Side-chain changes in a nanobody against a ClpX-type zinc-binding domain

The surface this nanobody covered was a cysteine-bearing turn, the short strands on either side of it and parts of the neighbouring helices. It belongs to a ClpX-type ZB domain-containing protein from Candidatus Rokubacteria bacterium. All structures and outcomes here were computed, and none came from an assay.

Target sequence: MIAKERVAAFLATQRPRSFCDECLARALGIDPSTAYRAAVKTGRAGSSVREYGVCSDCGESRLITRAAH

Starting nanobody: EVQLVESGGGVVQPGRSLRLSCAASGFTISDYKMHWVRQAPGKGLEWIGNIYVLGSTDYNPSLKSLVTISRDDSTNTLYLQMNSLRAEDTAIYYCARGAYGGLDGRGVEGIDSWGKGTLVTVSS

The two are predicted to dock like this:
């Protein structure tokens, strides 16, 4: 699967949790820049929301991504 | 009320292993990043490592080969396994909860709750 598909699938399994790019990267075993680009693509595709919030994994205030539904 | 109670400390011989426990109450341990931190006599706080909500771990690079952090969600308990103990591992060991929404890098700055500590003495 390409990175966007992996991010979307992961977020779908984690509802209603949200994740910063670093924690997405760690969870999926990909580098942070790849996680950033993939997460942006899921938002543009409408399957996710990107917003400021608290990351469910590290607990830090970050730009996070979560499944839209 | 949030409480963290460490146990399992004591006097051990060099080269031995020891497992410390931290019983958490007042919150669900798997909802927070959890840390182990130690303080040797006359020294500052040294971050050992953390376990993230999803269960992955990060460690102080100088200790990574010697320690393992785990947690048991069914008993709400955090563990620190220490191997090949040396005299310099003598310290008070603290269990700590990471702050929700805080500014937390790797280290102690984002901790909102501390246990009272358990003393480990490594002595021949």
């Amino acid at each position: 699967m390409i990175a966007k598909e992996r991010v979307a699938a992961f977020l779908a399994t984690q509802r209603p949790r949200s994740f910063c790019d670093e924690c997405l990267a760690r969870a999926l075993g990909i580098d942070p820049s790849t996680a950033y680009r993939a997460a942006v693509k899921t938002g543009r595709a409408g399957s996710s929301v990107r917003e400021y919030g608290v990351c469910s994994d590290c607990g830090e205030s970050r730009l996070i991504t979560r499944a839209a539904h | 009320e949030v409480q963290l109670v460490e146990s399992g400390g004591g006097v051990v011989q060099p080269g031995r292993s020891l497992r410390l426990s931290c019983a958490a109450s007042g919150f669900t341990i798997s909802d927070y990043k959890m840390h182990w931190v130690r303080q040797a006599p006359g020294k500052g706080l040294e971050w050992i490592g953390n376990i993230y909500v999803l269960g992955s771990t990060d460690y102080n690079p100088s200790l990574k080969s010697l320690v393992t952090i785990s947690r048991d969600d069914s008993t709400n308990t955090l563990y620190l396994q220490m191997n090949s103990l040396r005299a310099e591992d003598t310290a008070i060991y603290y269990c700590a909860r990471g702050a929700y929404g805080g500014l937390d890098g790797r280290g102690v700055e984002g901790i909102d709750s501390w246990g009272k500590g358990t003393l480990v003495t490594v002595s021949s």

Numbering runs sequentially along each chain, with no antibody scheme. At the start, the binder's CDR2 lay against target Asp57 and Cys58 in the turn, CDR1 reached Cys58 and Glu60, and CDR3 ran alongside Gly59 and Ser61. Each variant was built on the current lead and compared with it.

Round 1 was Y100R in CDR3, where the tyrosine had rested against target Val54. Predicted affinity rose, and the variant became the lead. The arginine only grazed target Val54 and Gly59, so packing did not explain the gain. Its positive charge may have suited a surface carrying Asp57 and Glu60.

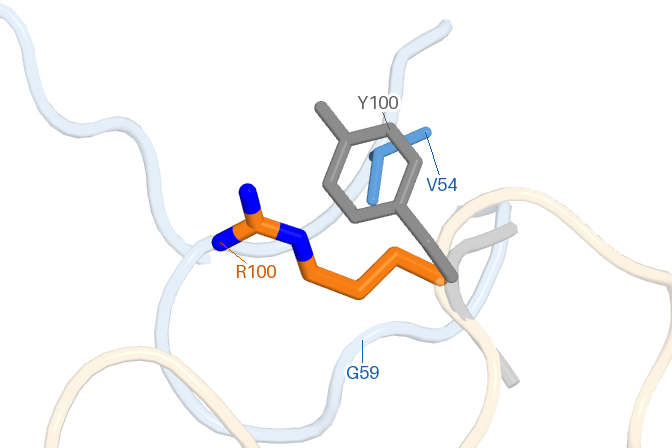
Y100R beside target Val54 and Gly59, with the old side chain gray, the new one orange and target residues blue. The close-ups each come from a single predicted structure, whose polar contacts are dashed; the text follows the consensus of the predictions, so the two can differ.

Round 2 made I29F at a CDR1 position with no lasting target contact. The change was predicted to strengthen binding and was kept. Phe29 also stayed off the target, but binder Ser56 gained a hydrogen bond to target Arg26. The larger ring may have helped indirectly by settling the binder's loops.

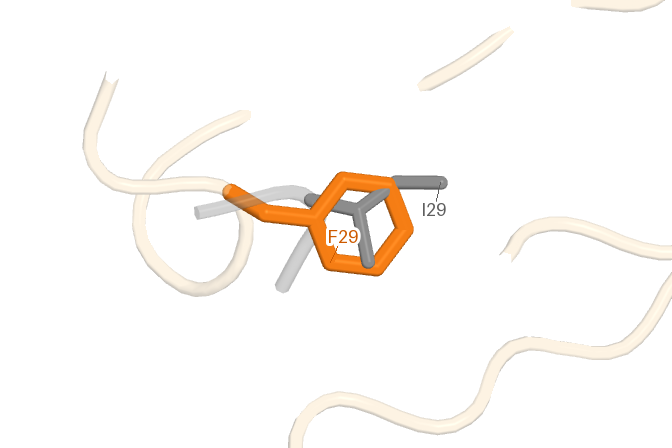
I29F, with no target residue near enough to draw.

Round 3 tried V53E in CDR2. The valine had packed against target Ser56 and Asp57 while its backbone hydrogen-bonded to Asp57. Predicted binding was far weaker, and the lead stood. No reliable pose emerged, but an acid pressed against target Asp57 would probably be repelled.

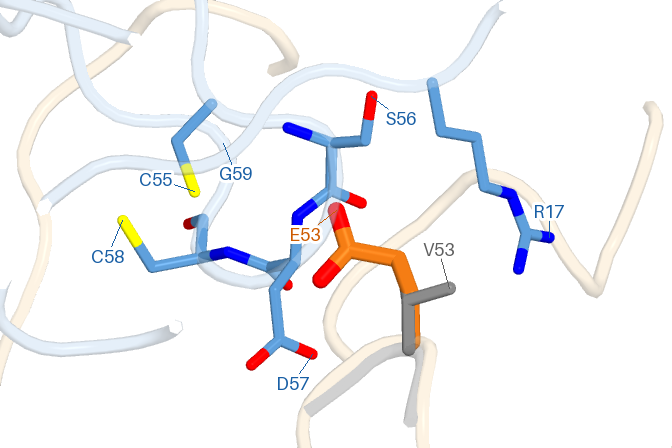
V53E laid onto the earlier pose, near target Arg17, Ser56 and Asp57.

Round 4 combined Y52H/L54Q in CDR2. Tyr52 had lain against target Arg26, Asp57 and Cys58, and Leu54 against Phe10, Phe19 and Asp57. The pair was far inferior by the score and was dropped. The binder could not be placed with confidence. Both changes reduced hydrophobic surface, a plausible cause, though their shares could not be separated.

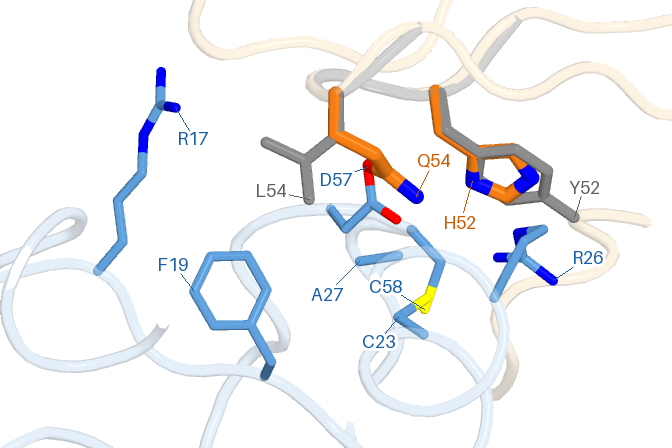
Y52H/L54Q laid onto the earlier pose, near target Phe19, Arg26, Asp57 and Cys58.

Round 5 introduced G98I in CDR3, where the glycine had no regular target partner. The predicted effect was negative, so glycine stayed. Ile98 found no partner either, and the hydrogen bond from binder Ser56 to target Arg26 disappeared. The added bulk may have shifted the loops.

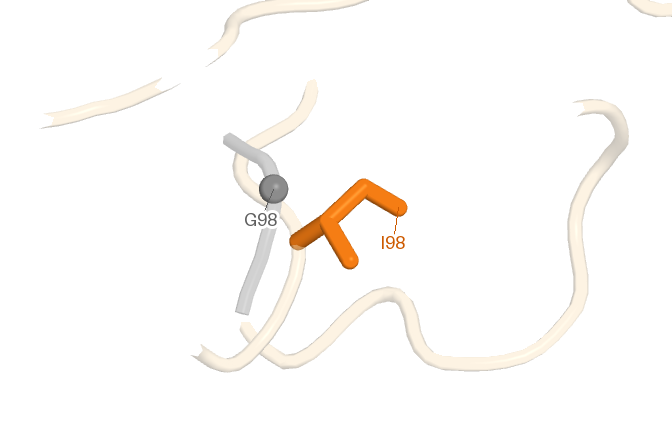
G98I, with no target residue within drawing range.

Round 6 paired Y52W/G102Y, replacing the tyrosine on target Arg26, Asp57 and Cys58 and a CDR3 glycine that brushed Gly59, Glu60 and Ser61. Predicted affinity fell steeply, and neither change was kept. There was no dependable pose to inspect, but either larger ring could have crowded the interface.

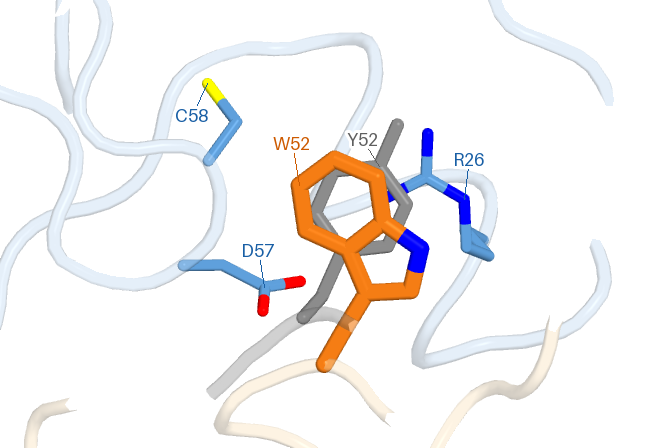
Y52W beside target Arg26, Asp57 and Cys58.

Round 7 was K33W in CDR1. The lysine had touched target Cys58, hydrogen-bonded to its backbone and formed a salt bridge with Glu60. The change was predicted to weaken binding greatly and was discarded. The pose was uncertain, and a bulky, neutral ring probably could not stand in for a slender, charged side chain.

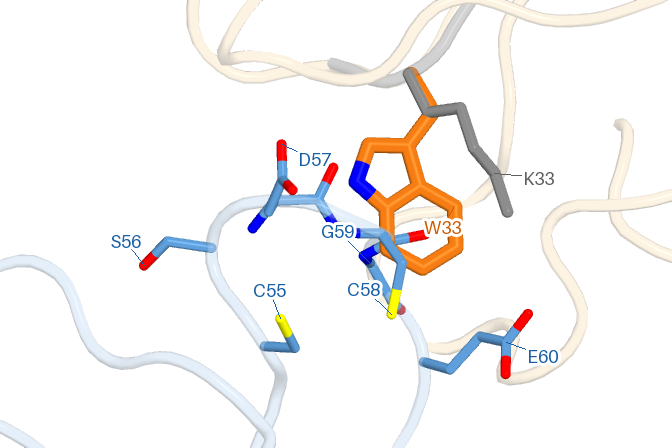
K33W laid onto the earlier pose, near target Cys55 through Glu60.

Round 8 tested Y52D/L54M, at the tyrosine spanning target Arg26 and the turn, and the leucine against target Phe19 and Asp57. The predicted effect was strongly negative, leaving the lead unchanged. No trustworthy pose resulted. Methionine is a mild substitute for leucine, which made the aspartate the likelier culprit, though neither was tested alone.

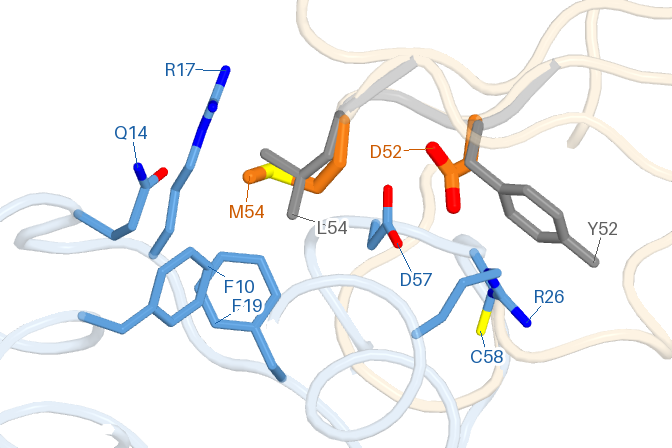
Y52D/L54M laid onto the earlier pose, near target Phe10, Phe19, Arg26 and Asp57.

Round 9 made Y52E alone, at the same contact with target Arg26, Asp57 and Cys58. Predicted binding was much weaker, and tyrosine remained. The placement was again unreliable. Any attraction to target Arg26 apparently could not repay losing the ring and bringing an acid near Asp57.

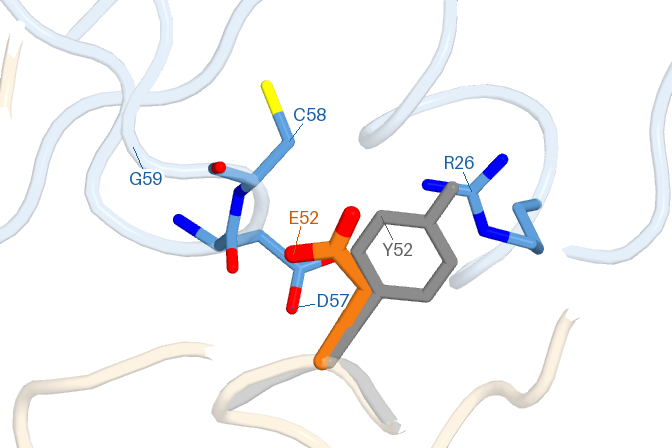
Y52E laid onto the earlier pose, near target Arg26, Asp57 and Cys58.

Round 10 tried D31Y in CDR1, where the aspartate had formed a salt bridge with target Arg17. The variant was inferior by the score and was set aside. Tyr31 made no persistent contact, so the likely cost was a charge pair lost with nothing in return.

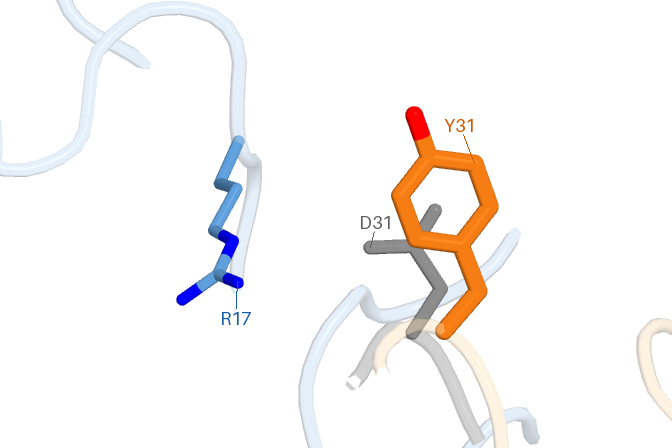
D31Y beside target Arg17.

Round 11 was R100N, at an arginine that by then leaned on target Val54. Predicted affinity fell, and arginine was retained. Asn100 only skimmed target Val54 and Gly59, while binder Asp104 came into contact with target Glu60. Losing a positive charge as two acids met may have been unfavourable.

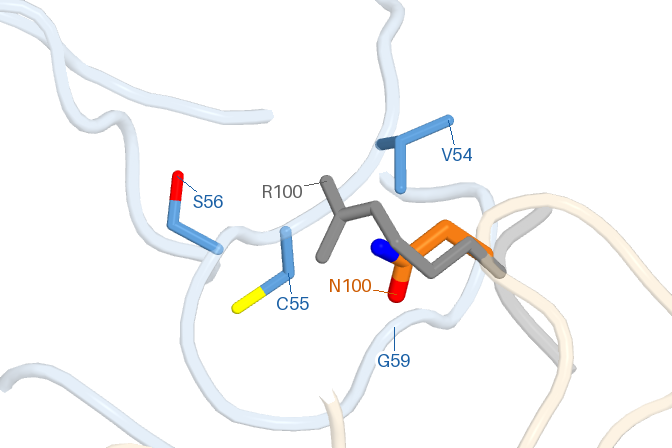
R100N beside target Val54, Cys55, Ser56 and Gly59.

Round 12 combined S56F/L103K. Binder Ser56 in CDR2 had touched and hydrogen-bonded to target Arg26, while Leu103 in CDR3 had no stable contact. The pair was superior by the score and became the current lead. Phe56 lay against target Arg26 and Ala27, and Lys103 remained free of the target. Broader packing on that helix may have outweighed the lost hydrogen bond, but the lysine's charge could also have contributed.

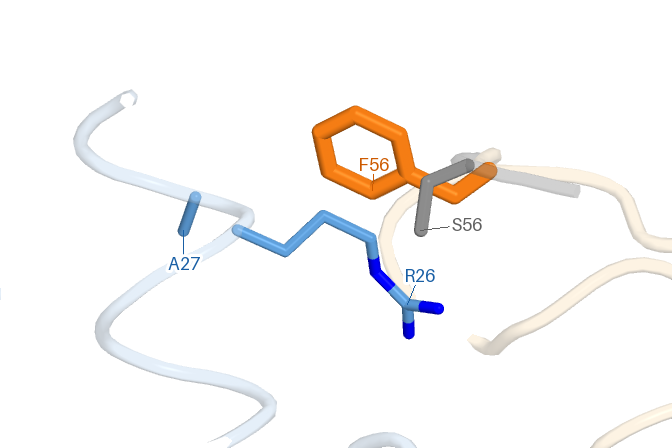
S56F beside target Arg26 and Ala27.

Round 13 made V53T, at the valine seated on target Ser56 and Asp57. The change was predicted to weaken binding and was not kept. Thr53 added hydrogen bonds to target Arg17, Asp57 and the Ser56 backbone, while the binder's Ser30 backbone lost its bond to Arg17. A polar group must shed water to enter an interface, and the new bonds perhaps did not cover that cost.

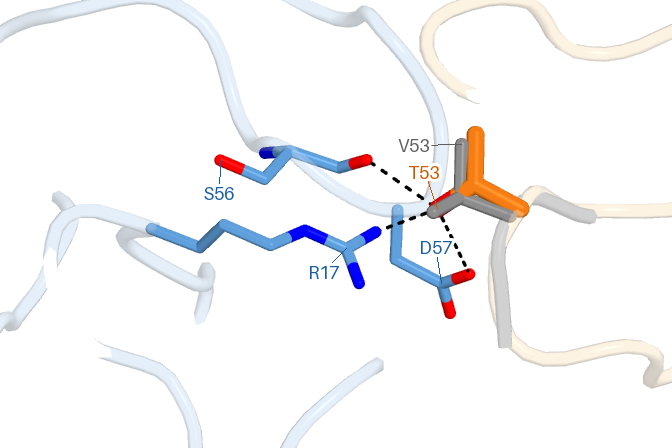
V53T beside target Arg17, Ser56 and Asp57.

Round 14 tested L54I, where the leucine had contacted target Phe19 and Asp57. Predicted binding was weaker, so leucine stayed. Ile54 kept those partners and added target Ala27. Binder Asp58 gained a salt bridge to target Arg26, while binder Asp31 lost its bridge to Arg17. These contacts gave no clear explanation, although isoleucine's branching next to the backbone may have fitted less well.

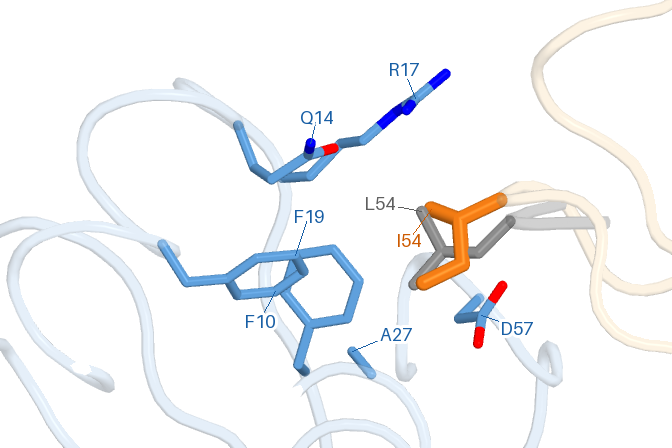
L54I beside target Phe19, Ala27 and Asp57.

Round 15 tried R100I, again at the arginine resting on target Val54. The predicted effect was negative, and the lead held. Ile100 touched the same valine. Arginine had now outranked tyrosine, asparagine and isoleucine, suggesting that charge or reach mattered more there than packing alone.

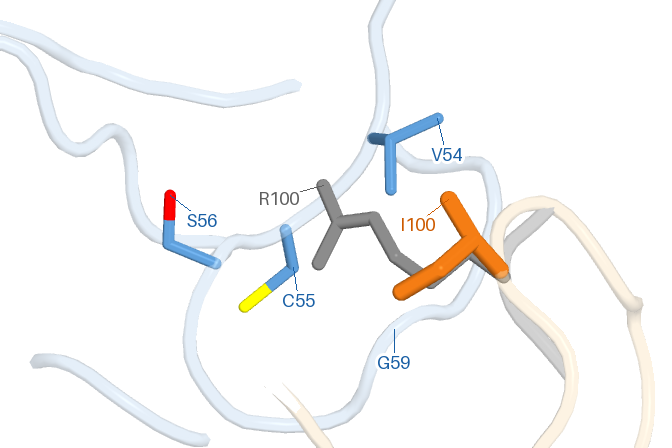
R100I beside target Val54, Cys55, Ser56 and Gly59.

Round 16 introduced G102V in CDR3, where the glycine had lightly touched target Ser61. Predicted affinity rose, and the change was kept. Val102 formed a backbone-to-backbone hydrogen bond with Ser61, although binder Asp31 lost its salt bridge to target Arg17. Valine favours an extended backbone and may have aligned the loop with the target strand.

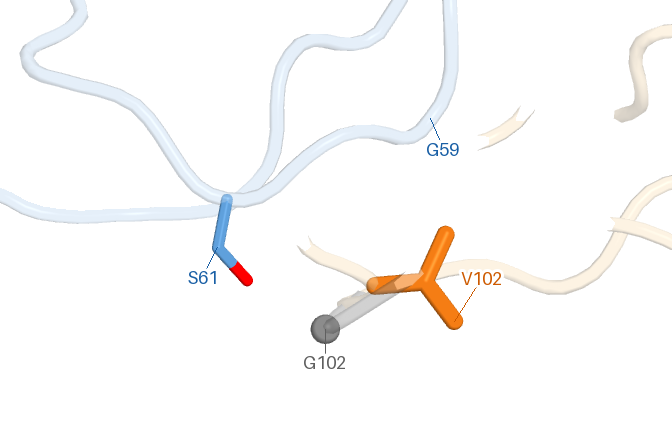
G102V beside target Gly59 and Ser61.

The best design overall carried I29F/S56F/Y100R/G102V/L103K. It was far superior to the start by the score, and its interface was predicted with confidence.

Final sequence: EVQLVESGGGVVQPGRSLRLSCAASGFTFSDYKMHWVRQAPGKGLEWIGNIYVLGFTDYNPSLKSLVTISRDDSTNTLYLQMNSLRAEDTAIYYCARGARGVKDGRGVEGIDSWGKGTLVTVSS

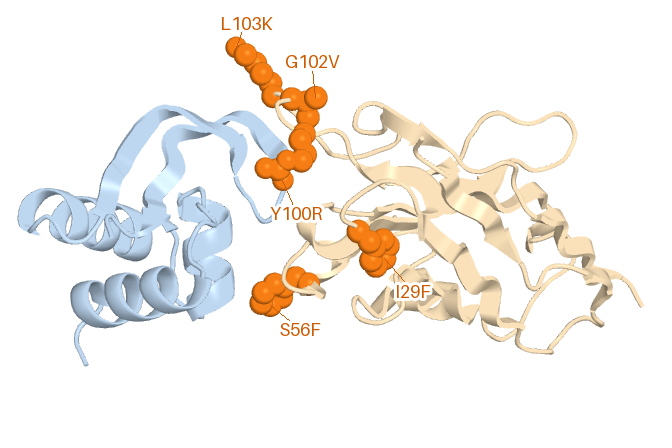
The final complex, with the target pale blue, the binder pale orange and side chains that differ from the start as orange spheres.

Against this target, the predictions favoured a binder that gripped the Asp57 and Cys58 turn with lysine at binder position 33, tyrosine at 52, a small nonpolar valine at 53 and leucine at 54. They also favoured backbone pairing from binder Gly101 and Val102 to target Gly59 and Ser61. Around that core, the preferred binder residues were arginine at 100, phenylalanine at 29 and phenylalanine at 56 against the target helix, the last tested only together with lysine at 103.

The changes to avoid, by the same predictions, were acids at binder positions 52 and 53, even a modest hydroxyl at 53, isoleucine at 54, and bulky replacements at 31, 33 and 98. Extra contacts alone did not ensure stronger predicted binding.